A nanobody against a NifU-like protein from Coxiellaceae

The surface that this nanobody covers on its target, a NifU-like protein from Coxiellaceae, runs from a helix near the N-terminus, across the following loop, to a beta strand and the helices near it. Every structure here is a computer model, and every effect on binding is computed from such models rather than measured.

The target sequence is: MNYSKEVLDCFFSVRHSGVLMREHSQIKRGEIGTRDQGYVCKLHVRYELDEIKEAKFQAYGSVLAISACEYVCRWLENKTFKDAKKLTAIHICEKLNLSACETYVALIIERLCKKTLKD

The starting nanobody is: QVQLVESGGGLVQAGGSLRLSCAASGNISSISGVGWYRQTPGSQRELVATIIGPNSPWAGNTNYVDSVKGRFTISGDNAKNTVYLQMSSLKPEDTAVYYCNLVIARRSRNEVYNYWGQGTQVTVSS

Predicted complex (target, then binder):
Amino acid sequence: MNYSKEVLDCFFSVRHSGVLMREHSQIKRGEIGTRDQGYVCKLHVRYELDEIKEAKFQAYGSVLAISACEYVCRWLENKTFKDAKKLTAIHICEKLNLSACETYVALIIERLCKKTLKD
Amino acid sequence: QVQLVESGGGLVQAGGSLRLSCAASGNISSISGVGWYRQTPGSQRELVATIIGPNSPWAGNTNYVDSVKGRFTISGDNAKNTVYLQMSSLKPEDTAVYYCNLVIARRSRNEVYNYWGQGTQVTVSS
């Protein structure tokens, strides 16, 4: 069973793993999951003037969870909060070419993003 | 710190064979995936073959780009911390710089790292 080309591109080219440290910067953070559930995903977003400038993630879980976190970080950078809040699970499924049995990951990561970006 | 050293490239006639090696060293205890990519001048790096596994670079699912299926085989040697690409029935179109790639998941920190080698040239003459 092959992962999609889009999933593999994220998994083998992770550039957004890590944390953002609080220094006088405006940073939003969110997390979802527990080790007992089999996944932990954390998202860090630094912003200036309502524009996301940098996104990082920490993830424990499947190839799909890691790939989705990496994709979302790539997508969030240089978005306004208004545009970033439009991210949906459907968007993630389409961009990563997820199969029907993989769509649960997109729902988890959409929820993570909504928690992170909430006022 | 992780280091990847590719070897085994060179010049070969069409129809010939080569075996590429990628030796990994350093803090490599949590490898979650290994792969081979290739690049020609003016193009993006292209996936060639991967192994994805939870705890080992040689236990898991293999993936191949269609143009190399049946001709190339990715494998690993746990004892040597080395991943291989066995290439056979080589074609001029396979001419490229080949790079190995390593994905390490540091589960204690929930962090993922991606490392590339320097590349090794493969040239297939017609």

Residues are numbered sequentially along each chain, not by an antibody scheme. At the start, the binder's framework and its CDR2 and CDR3 loops gather around the target helix bearing Leu8, Phe11 and Phe12. CDR3 also extends to the target's Val14, Ser17, Arg35, Ile66 and the strand from Gln58 to Tyr60. Each trial mutates the working design, meaning the best so far, and is compared with it.

What happens with alanine in place of Val112, in the binder's CDR3? The mutation is computed to be strongly unfavorable. Valine rests against the target's Val14 and Ile66, while its backbone hydrogen-bonds to Ser17. Alanine keeps that bond and Ile66 but loses Val14, and a new contact between the binder's Ile52 and the target's Val63 does not compensate. This nonpolar patch probably needs more than a methyl group to cover it, so valine stays.

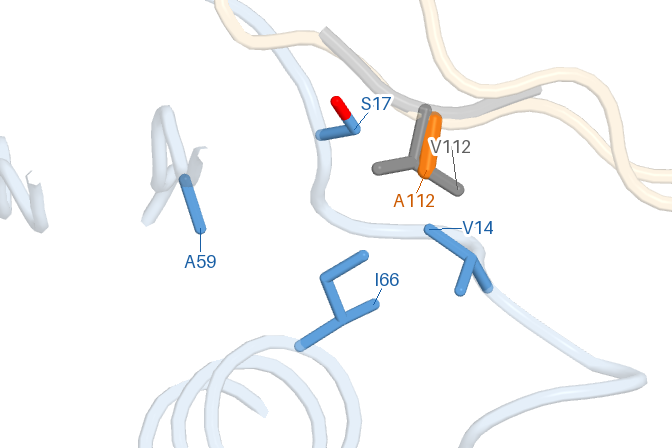
Alanine in place of Val112 near the target's Val14, Ser17, Ala59 and Ile66, with the old side chain gray, the new one orange and target residues blue. Only one of the repeated predictions is pictured each time, with dashes for its possible hydrogen bonds; some don't hold up in repeat predictions, and the text doesn't count them.

How does tyrosine fare in place of Asn114, further along CDR3? It is computed to be highly unfavorable. Asparagine hydrogen-bonds to the backbone of the target's Phe12 and fits against Phe12, Ser13 and Val14. With tyrosine, the nanobody cannot be placed reliably on the target, so its contacts are unknown. A large ring plausibly cannot reproduce the short amide's fit, and asparagine remains.

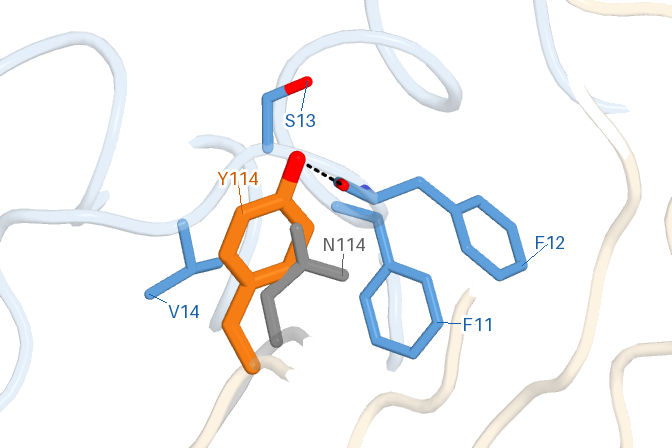
Tyrosine in place of Asn114, with the target's Phe11, Phe12, Ser13 and Val14.

What about tyrosine in place of Val103, also in CDR3? The effect is computed to be unfavorable by a wide margin. Valine lies against the target's Phe11 and Phe12, whereas the variant yields no trustworthy binding arrangement. The likely reading is that the space beside these rings suits a compact hydrophobic group and cannot hold another ring. Valine is retained.

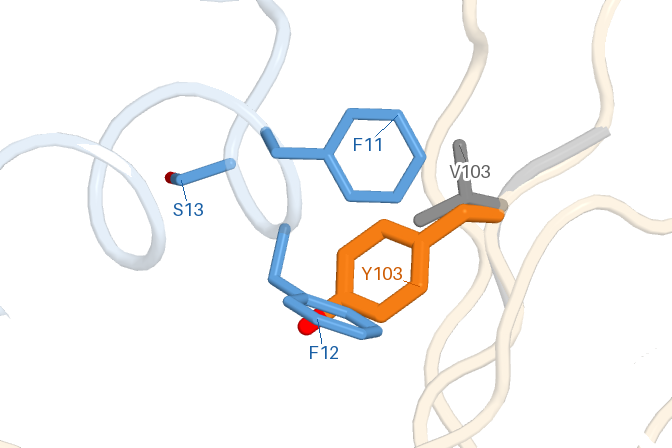
Tyrosine in place of Val103, laid onto the earlier design's pose, with the target's Phe11, Phe12 and Ser13.

What follows from threonine in place of Ser108 in CDR3? The mutation is computed to be about neutral. Serine only grazes the target's Arg35, and threonine has no consistent target contact, so little seems to be at stake. The binder's Ile52 again reaches the target's Val63, without evident benefit. The working design keeps serine.

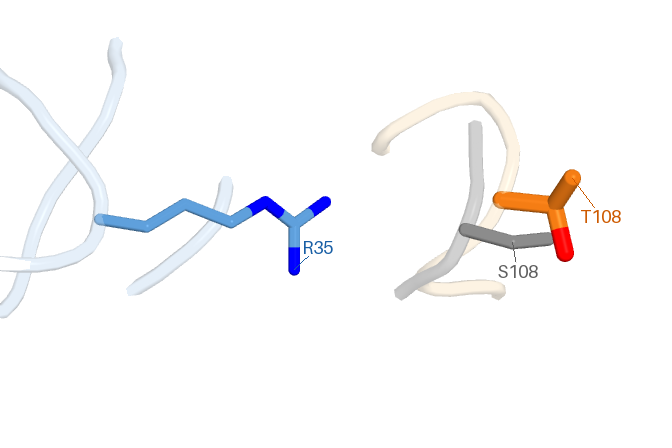
Threonine in place of Ser108, with the target's Arg35.

How does valine compare in place of Ile52, in CDR2? The two are computed to be roughly equivalent. Isoleucine meets the target's Tyr3, Phe11 and Phe12, and valine keeps these while adding Val63. Either branched hydrophobic side chain apparently serves this aromatic cluster, and isoleucine stays.

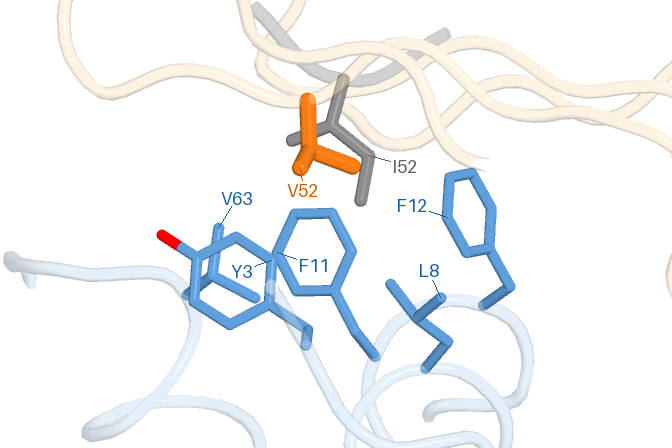
Valine in place of Ile52, with the target's Tyr3, Leu8, Phe11, Phe12 and Val63.

What does phenylalanine do in place of Asn110 in CDR3? It is computed to be favorable. Asparagine hydrogen-bonds to the target's Arg35 and lies against Gln58 and Ala59. Phenylalanine gives up that bond but spreads over Arg35, Val40, Lys42 and Tyr60 as well, preserving the backbone-to-backbone hydrogen bond with Ala59. Arginine and lysine have long hydrocarbon stems, so even this charged patch can offer a ring a nonpolar seat, which probably outweighs the lost bond. Phe110 enters the working design.

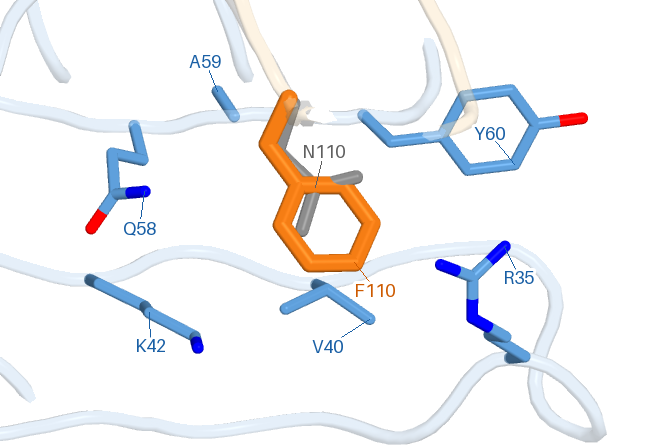
Phenylalanine in place of Asn110, with the target's Arg35, Val40, Lys42, Gln58, Ala59 and Tyr60.

What comes of lysine in place of Ser32, in CDR1? The change is computed to make little difference. Serine brushes the target's Phe11, and the longer lysine settles against it. Any gain may be offset by the cost of restraining a flexible side chain, though the contacts cannot show this. Serine is kept.

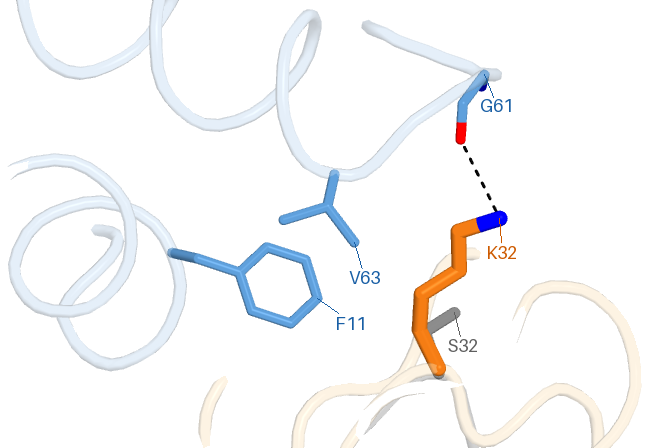
Lysine in place of Ser32, with the target's Phe11, Gly61 and Val63.

What is the effect of leucine in place of Gly35, also in CDR1? This is computed to be very unfavorable. Glycine hardly meets the target's Phe12, and leucine presses directly on it. However, the binder's Tyr37 and Asn101 lose their close fit against Phe12, and its Leu47 loses the target's Leu8. Glycine seems to leave room for the target's ring, so filling that room displaces the neighbors. The mutation is dropped.

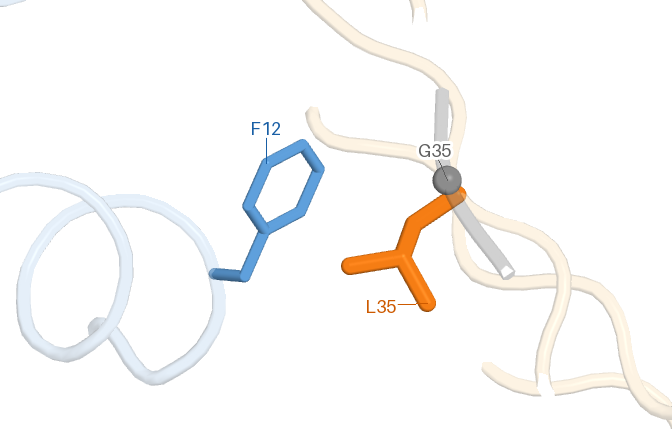
Leucine in place of Gly35, with the target's Phe12.

What happens with asparagine in place of Ala105 in CDR3? The outcome is computed to be favorable. Alanine makes only a glancing contact with the target's Ile66. Asparagine lies against Ile66 and Tyr60 and hydrogen-bonds to the backbone of Ala59 and Gly61. Its amide can both donate and accept hydrogen bonds, which likely suits this stretch of backbone. Asn105 joins Phe110 in the working design.

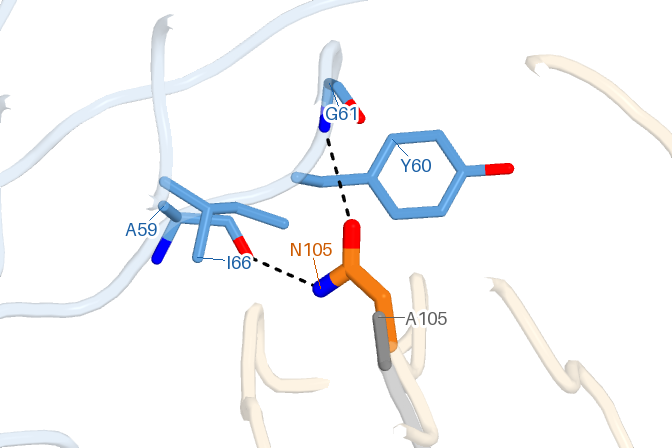
Asparagine in place of Ala105, with the target's Ala59, Tyr60, Gly61 and Ile66.

How does the binder fare with alanine in place of Ile52 and aspartate in place of Asn105? The pair is computed to be unfavorable. Ala52 keeps the target's Phe11 and Phe12 but loses Tyr3 and Val63, which isoleucine reaches in the working design. Asp105 loses the backbone hydrogen bonds and only skims Ala59 and Ile66, perhaps because a carboxylate cannot donate as an amide does. A like-charge approach between the binder's Arg107 and the target's Arg35 also disappears. Either mutation could account for the decline, and neither is kept.

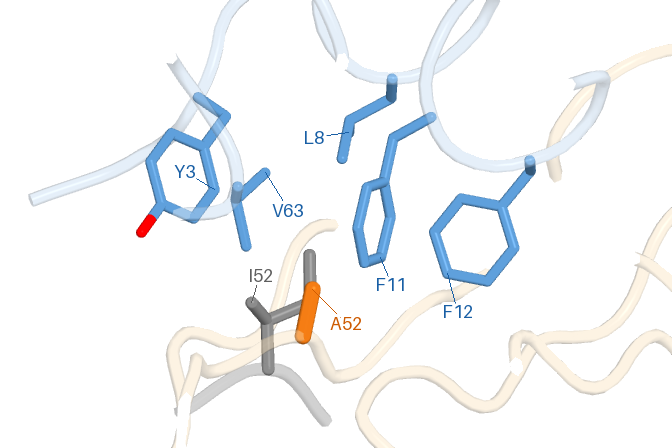
Alanine in place of Ile52, with the target's Tyr3, Leu8, Phe11, Phe12 and Val63.

What does asparagine do in place of Phe110, now that Asn105 is present? The reversal is computed to be unfavorable. Asparagine retains the target's Gln58, Ala59 and Tyr60, and the backbone bond with Ala59, but loses Arg35, Val40 and Lys42. This supports the inference that the ring's broad coverage matters, and phenylalanine stays.

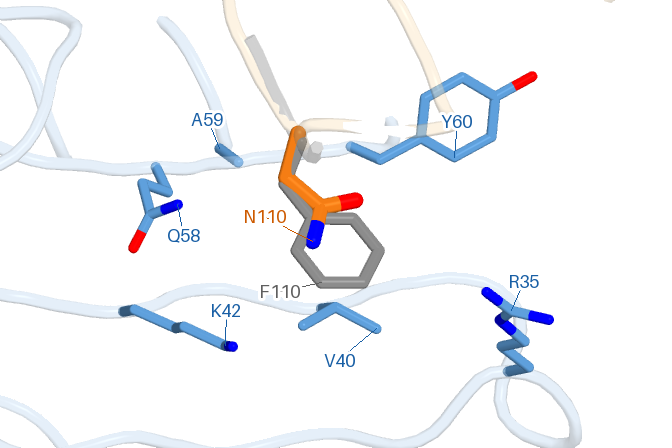
Asparagine in place of Phe110, with the target's Arg35, Val40, Lys42, Gln58, Ala59 and Tyr60.

What about threonine in place of Gly33 in CDR1? It is computed to be severely unfavorable. Glycine sits lightly by the target's Phe11 and Phe12. Threonine contacts both more fully, but the binder's Ile52 loses Phe11. As at position 35, added bulk may crowd the rings, or the loop may need glycine's backbone freedom. Glycine remains.

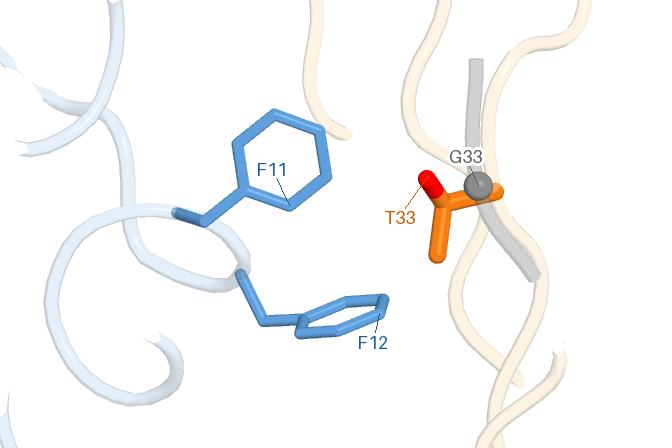
Threonine in place of Gly33, with the target's Phe11 and Phe12.

How does threonine do in place of the neighboring Val34? Binding is computed to be essentially unchanged. Both residues have only faint contact with the target's Phe12, and their similar shapes probably let a hydroxyl stand in for a methyl. The working design keeps valine.

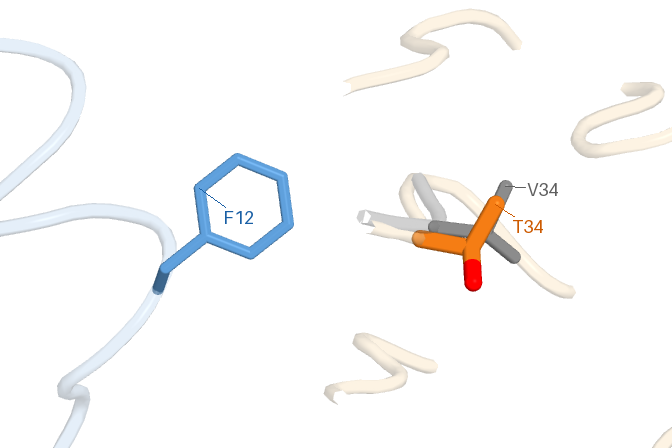
Threonine in place of Val34, with the target's Phe12.

What results from aspartate in place of Asn105 together with tryptophan in place of Ser108? The combination is computed to be strongly unfavorable. Asp105 again loses the hydrogen bonds to the target's backbone and merely grazes Gly61 and Ile66. Trp108 leans on the target's Arg35 and keeps the backbone bond that serine makes to it in the working design. The binder's Arg107 is no longer close to Arg35, but its Arg109 and Phe110 lose their backbone bonds to the target's Gln58 and Ala59. CDR3 appears to loosen from the strand, though the cause cannot be assigned to either mutation alone. Both are discarded.

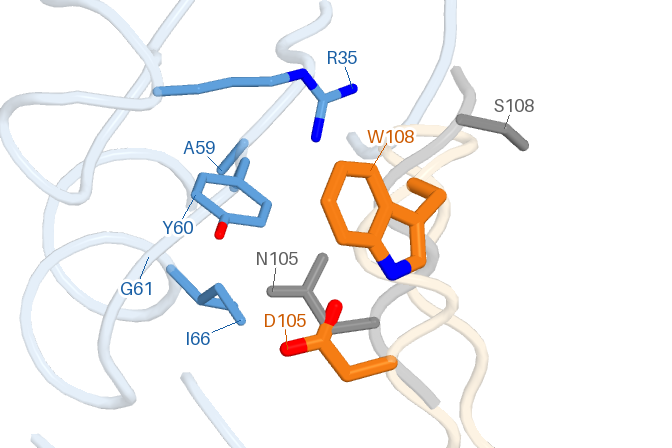
Aspartate in place of Asn105 and tryptophan in place of Ser108, with the target's Arg35, Ala59, Tyr60, Gly61 and Ile66.

What happens with proline in place of Arg107 and leucine in place of Glu111, both in CDR3? Together they are computed to be favorable. Arg107 rests on the target's Tyr60 but brings a positive charge close to Arg35. Proline keeps Tyr60, removes that charge and hydrogen-bonds to Arg35 through its backbone. Glu111 lies at the fringe of the target's Ser17 and Ala59, whereas leucine settles against Gly18. Reduced repulsion, a stiffer loop and the new nonpolar contact may all help, but their shares are unknown. Both mutations are carried forward.

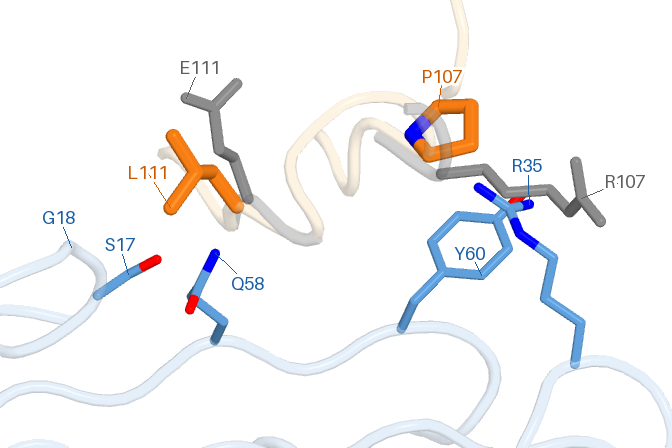
Proline in place of Arg107 and leucine in place of Glu111, with the target's Ser17, Gly18, Arg35, Gln58 and Tyr60.

The best design overall carries Asn105, Pro107, Phe110 and Leu111. It is computed to be far more favorable than the start, with a confidently modelled interface.

Its sequence is: QVQLVESGGGLVQAGGSLRLSCAASGNISSISGVGWYRQTPGSQRELVATIIGPNSPWAGNTNYVDSVKGRFTISGDNAKNTVYLQMSSLKPEDTAVYYCNLVINRPSRFLVYNYWGQGTQVTVSS

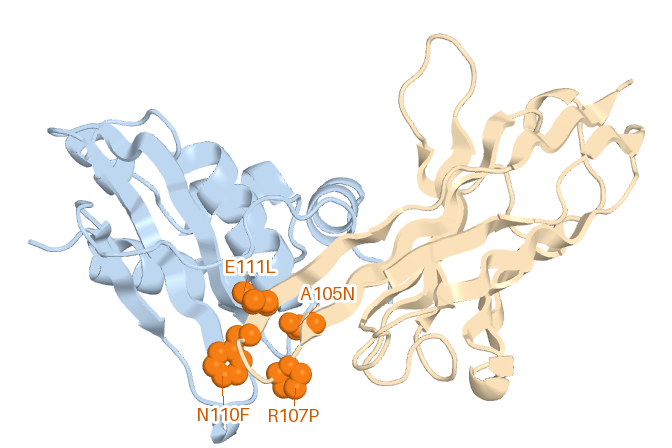
The whole final complex, with the target pale blue, the binder pale orange and the side chains that differ from the start as orange spheres.

For this target, the predictions favor a binder that surrounds Phe11 and Phe12 while leaving them room. On the binder, that means glycine at 33 and 35, compact valine at 103, isoleucine or valine at 52, and asparagine at 114 to bond with the target's backbone, with Tyr37, Thr50 and Asn101 completing the cradle. Added bulk at 33, 35, 103 or 114 is predicted to be costly, as is shrinking Val112, which covers the target's Val14 and Ile66. The conservative changes at 34 and 108, and lysine at 32, make little computed difference.

Along the target's strand, the predictions favor an aromatic ring at binder position 110, spanning Arg35, Val40, Lys42 and Tyr60, and a neutral amide at 105 for the backbone of Ala59 and Gly61. Proline at 107 and leucine at 111 are favored as a pair. Aspartate at 105 looks best avoided, although it appears only alongside other mutations, and so does any change that breaks the backbone hydrogen bonds from CDR3 to the target's Gln58 and Ala59.